# Case study: a minibinder against a YjjG-family nucleotidase

Target, a noncanonical pyrimidine nucleotidase from a Clostridiales bacterium: MIKAAFIDIDNTLLDFNESSKIAIARAFTENGLEYNEKIFPVFKKVNDALWSDVEKKIIDKPYLHEVRFNRVLERLGSGYAGKAEGKNVEKLYLAALHETAVKIDGAAEICDYLSKKYLLCAASNAYYDQQINRLKKAGLLDYFAHIFVSEKIGVNKPDEGFFKACFNALGKVLPSEAVMIGDSVTADIIGAKKYGMQTVWFLPVGAENCAYADFKVKTLSEIKNYL

Starting binder, 88 residues: MNLKELFKKLKEEKEAYEKLKKLFDGELTEEEFNKIEDASNKYLNALSELIDATKDKEIREFLDKEMEELFEFMRKFYKKYREWEAEQ

The binder meets the target with its second and third helices. Ser48, Ile51 and Asp52, on the second, lie against target Met1 and Lys3. The third follows the target's Ser115–Leu119 and Asp142–Ile147 segments, offering Phe71, Met74 and Tyr78 for packing, Arg75 and Arg82 for hydrogen bonds to the backbone, and Lys79 for a salt bridge.

All structures and binding effects here are computed, not measured, and may be mistaken. Each step mutates the incumbent, the best design so far, and is compared with it.

## Step 1: R75F/K79H/R82Y

Predicted affinity is far lower, and the starting design stays. In that design, binder Arg75 hydrogen-bonds to the backbone of target Ser115, Arg82 does so at Phe144 and Ala145, and Lys79 pairs with Asp142. The variant has no reliable pose, perhaps because rings replace three long, charged donors at once.

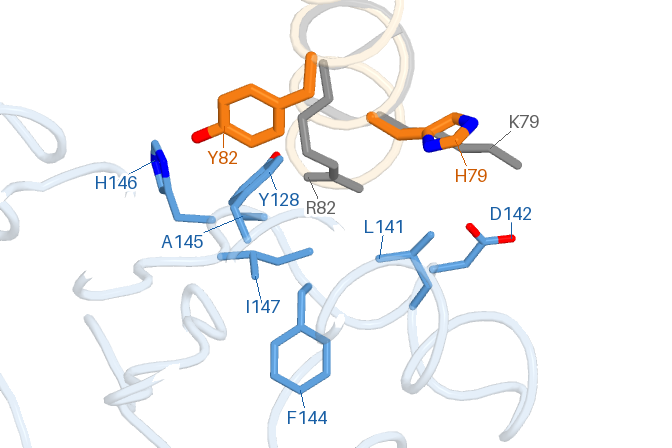
R82Y and K79H, laid onto the earlier pose near target Asp142 and Phe144–Ile147, with old side chains gray, new ones orange and the target blue. In every panel, a dashed line is a polar contact in that particular model; the text counts only contacts that most of the models share.

## Step 2: N41Y/R60K/E68K

This combination is computed to be favorable and becomes the incumbent. Binder Asn41 only grazed target Leu170, whereas Tyr41 rests against Leu119, Leu170, Gly171 and Val173 and hydrogen-bonds to His146. A ring with a polar tip suits such a mixed surface. Position 60 still makes no lasting contact, and position 68 still touches target Lys116. Binder Asn45 gains a hydrogen bond to target Lys3, and binder Met67 reaches Met1. Tyr41 is the likeliest contributor, though this step cannot separate the three.

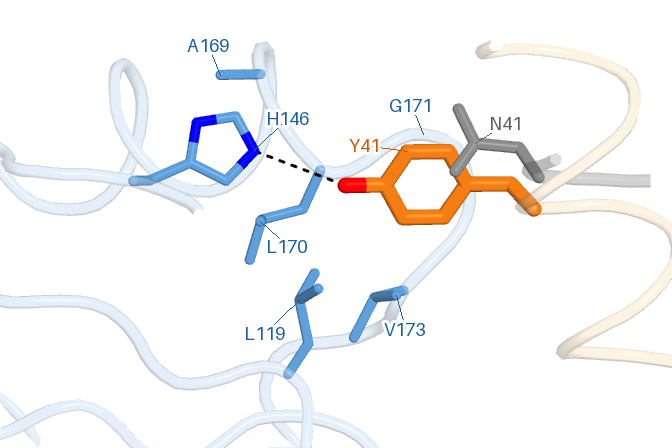
N41Y beside target Leu119, His146, Leu170 and Val173.

## Step 3: K68Y/F71L/R75E

These mutations are computed to be strongly unfavorable. Binder Phe71 had covered target Lys117–Leu119, with Lys68 against Lys116, but now no dependable pose emerges. Glutamate cannot donate the hydrogen bond Arg75 makes to the target backbone, which may be part of the cause.

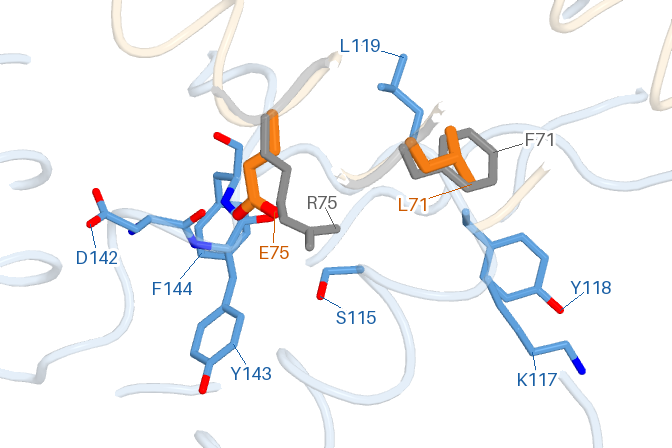
F71L and R75E, laid onto the earlier pose near target Ser115, Lys117–Leu119 and Tyr143.

## Step 4: Y41Q/K68Y/R75Y

Predicted affinity is much lower, and the binder cannot be placed with confidence. Losing both the Tyr41 ring and Arg75 plausibly weakens two separate attachments, although the share of each mutation is unknown.

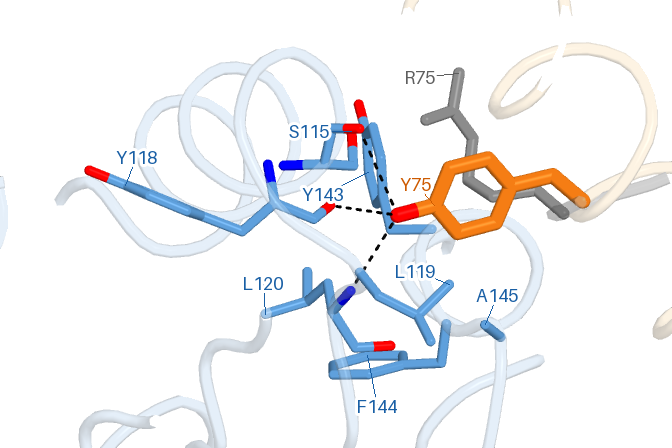
R75Y near target Ser115 and Tyr143.

## Step 5: M74H

This single mutation is computed to be highly unfavorable. Binder His74 touches target Leu119 as methionine did, but binder Tyr41 loses Gly171 and Arg82 loses its bond to Ala145. A rigid, polar ring probably fits this nonpolar spot less well than a flexible chain.

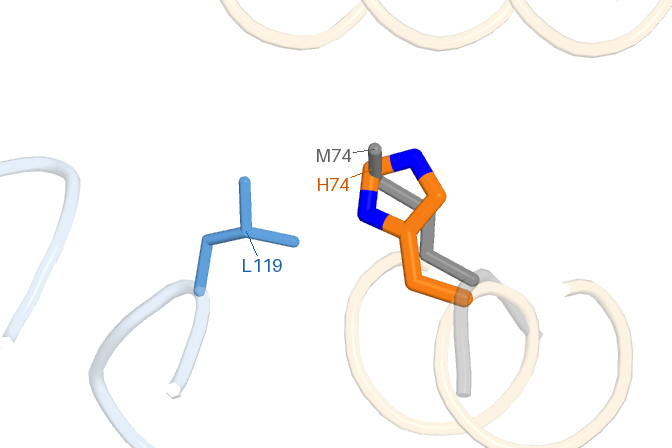
M74H beside target Leu119.

## Step 6: D52Y

With tyrosine here, predicted affinity is lower. Binder Asp52 lay against target Met1, while Tyr52 finds no stable partner, and binder Met67 also loses Met1. The added bulk appears to buy no packing.

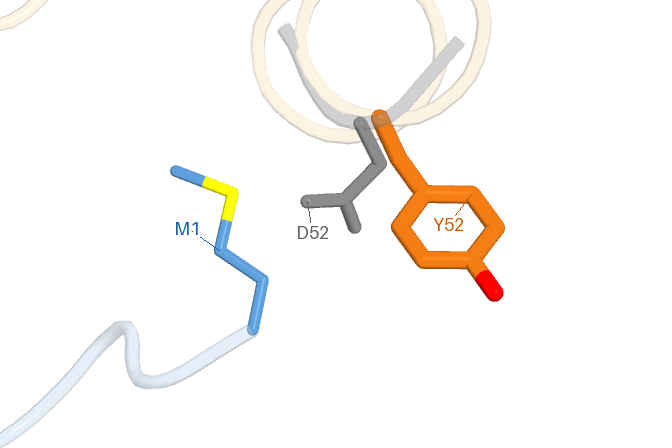
D52Y near target Met1.

## Step 7: S48D/R75M/K79M

The trio is computed to be very unfavorable, and no trustworthy pose remains. Methionines retain much of the length of binder Arg75 and Lys79 but cannot replace their polar bonds to target Ser115 and Asp142. Asp48 also puts a charge where serine met target Met1 and Lys3. Any of these could contribute.

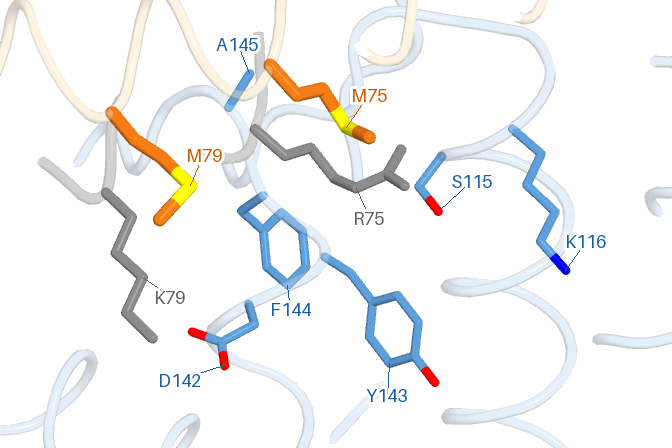
R75M and K79M near target Ser115, Asp142 and Tyr143.

## Step 8: R82K

Predicted affinity is far lower, although the charge is conserved. Binder Lys82 keeps the backbone bond to target Ala145 but loses the one to Phe144 and the packing on Ile147. Binder Tyr41 loses His146 and Gly171, and Ser48 loses Lys3. New contacts from binder Asp38 and Tyr41 to target Lys172 do not compensate. Arginine's flat, multi-donor tip seems to matter more than its charge.

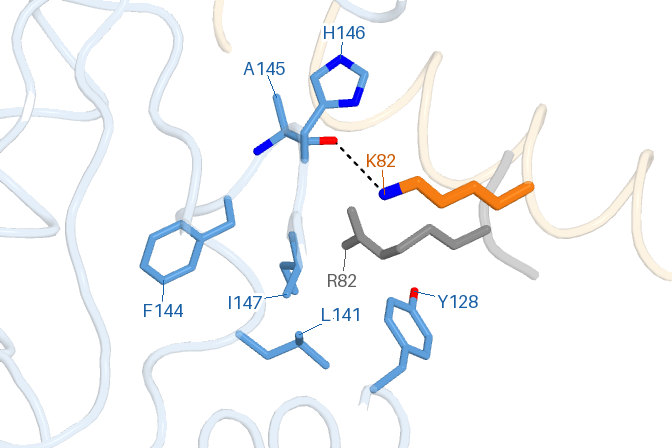
R82K near target Phe144, Ala145 and Ile147.

## Step 9: K68Y/F71L/R82L

This set is computed to be unfavorable. Binder Tyr68 stays on target Lys116 and Leu71 spans Lys116–Leu119, but Leu82 makes no lasting contact. The pose shifts, giving binder Leu44 and Arg75 new packing while Tyr41 loses His146 and Gly171, and Ile51 loses Met1. Since K68Y/F71L permits a pose here, suspicion in step 3 falls on R75E, though the comparison is imperfect.

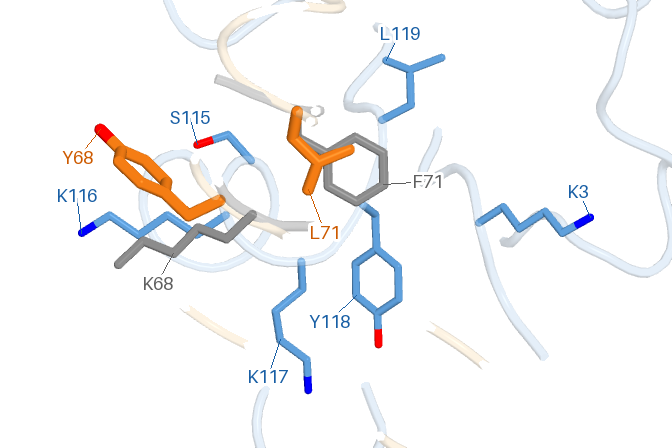
F71L and K68Y along target Lys116–Leu119.

## Step 10: Y41Q

Glutamine gives a much lower predicted affinity. Binder Gln41 trades all the ring's contacts for a hydrogen bond to the backbone of target Ala169. Binder Asn45 loses Lys3, and Asp52 leaves Met1 and approaches the like-charged target Glu177. This isolated change supports the inference that the tyrosine helps seat the second helix.

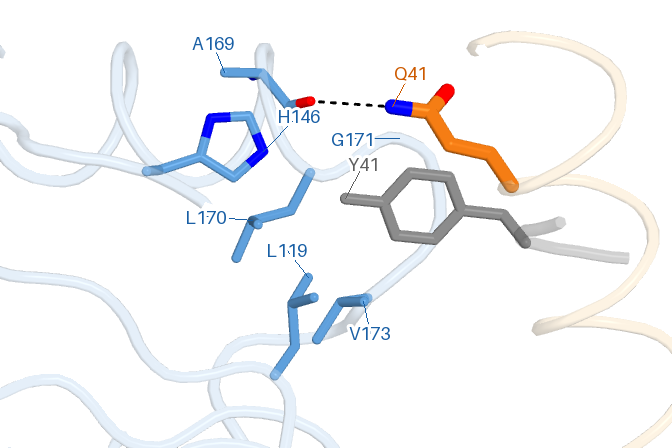
Y41Q near target Leu119, His146 and Ala169–Gly171.

## Step 11: M74W

Tryptophan is computed to be strongly unfavorable. Binder Met74 had fitted against target Leu119, and the variant yields no reliable pose. Together with M74H, this suggests that the space poorly accommodates rigid rings, even a largely nonpolar one.

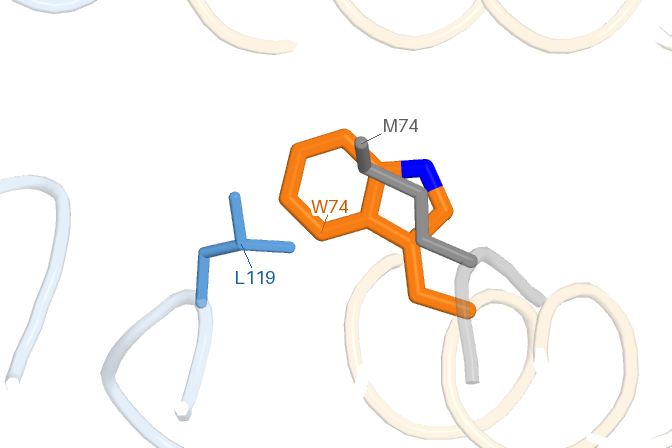
M74W near target Leu119.

## Step 12: D52F/K68P/K79E

Predicted affinity is far lower, and the binder adopts a different pose. Its Phe52 meets target Gly32 instead of Met1, Pro68 has no steady partner, and Glu79 lies against Val102 and Lys103. At the original site, Glu79 would be expected to repel target Asp142, and proline could distort the third helix.

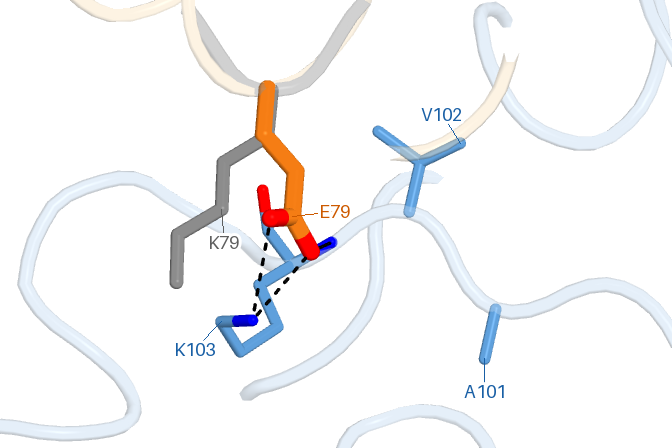
K79E near target Ala101–Lys103, with the old binder laid onto the new pose.

## Step 13: I51M/D52W/K68E

These mutations are computed to be highly unfavorable. Binder Met51 and Trp52 still touch target Met1, and Glu68 still touches Lys116. Farther away, binder Lys79 loses its salt bridge to Asp142 and Tyr41 loses Gly171. The local contacts do not explain these losses.

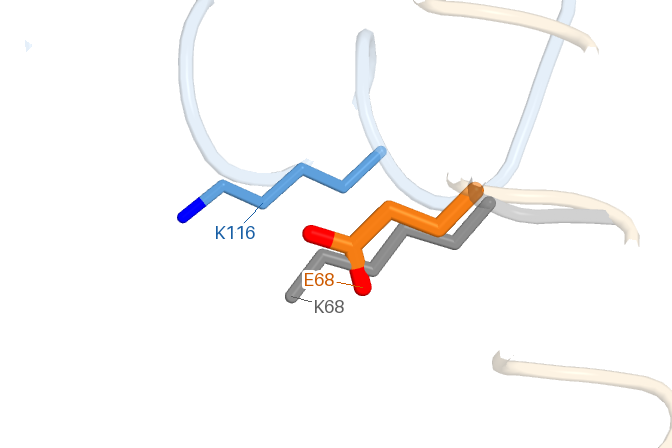
K68E beside target Lys116.

## Step 14: S48V

Predicted affinity is lower with valine. Binder Ser48 touched both target Met1 and Lys3, whereas Val48 keeps only Lys3, and binder Lys68 loses Lys116. The branched side chain may fit less easily than the small serine.

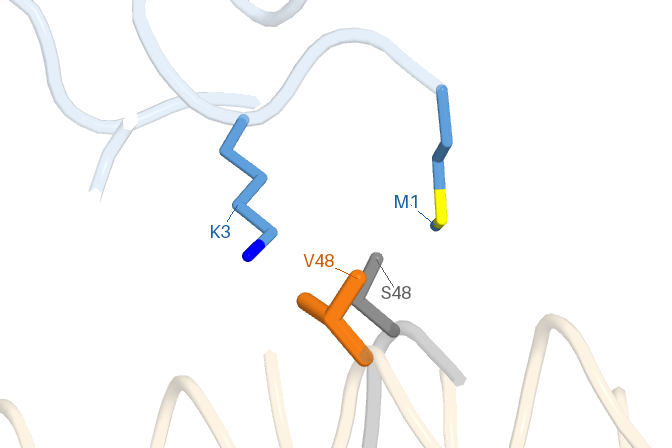
S48V near target Met1 and Lys3.

## Step 15: R82Y

Predicted affinity is about unchanged, and the incumbent stays. Binder Tyr82 gives up arginine's contacts but packs against target His146 and hydrogen-bonds to it. Binder Tyr41 loses His146 and Gly171 while gaining a bond to the Leu170 backbone, and Ser48 loses Lys3. A second flat, hydrogen-bonding group thus appears workable at position 82, so R82Y alone is unlikely to explain step 1.

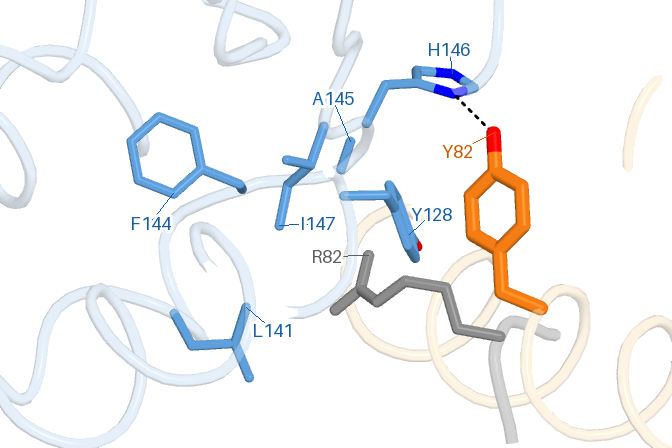
R82Y near target Phe144–Ile147.

## Step 16: F71I

Isoleucine is computed to be favorable, and the variant becomes the incumbent. Binder Ile71 keeps target Lys117 and Tyr118 but gives up Leu119, and binder Lys68 leaves Lys116. Binder Asp52 gains a hydrogen bond to the backbone of target Met1. The smaller side chain may let the helices settle better, though the contacts do not establish this.

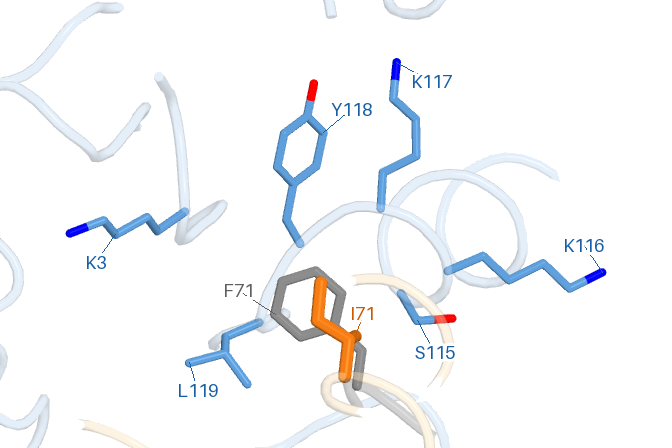
F71I near target Lys117–Leu119.

## The final design

The best design carries N41Y/R60K/E68K/F71I, with a confidently modelled interface and far higher predicted affinity than the start.

Final sequence: MNLKELFKKLKEEKEAYEKLKKLFDGELTEEEFNKIEDASYKYLNALSELIDATKDKEIKEFLDKEMKELIEFMRKFYKKYREWEAEQ

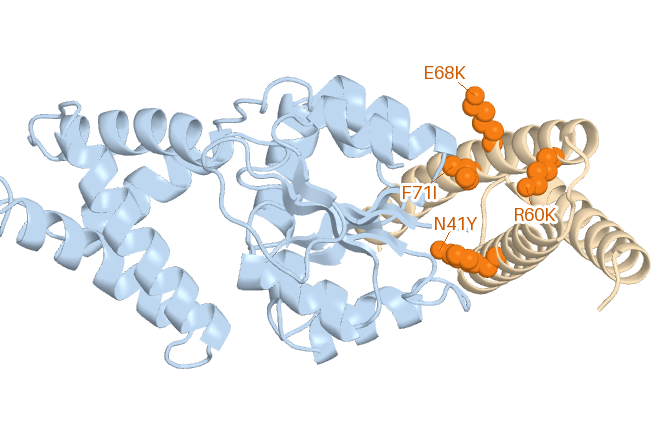
The final complex, with the target pale blue, the binder pale orange and side chains that differ from the start as orange spheres.

## What this target wants from a binder

On the second helix, the predictions favor tyrosine at position 41, covering target Leu119, Leu170 and Val173 and bonding to His146. Around target Met1 and Lys3, they favor keeping the modest side chains Ser48 and Asp52 over valine and tyrosine, respectively.

On the third helix, they favor compact or flexible nonpolar residues: isoleucine at 71 against target Lys117 and Tyr118, and methionine at 74 against Leu119. Arg75, bonded to the target's Ser115 backbone, and Lys79, paired with Asp142, look worth preserving, although both were changed only alongside other mutations. Binder Tyr78, against target Ala145 and His146, was never varied. Position 82 accepts arginine or tyrosine.

The predictions argue against rings at 74, glutamine at 41, lysine at 82, and replacing several of the third helix's charged donors at once.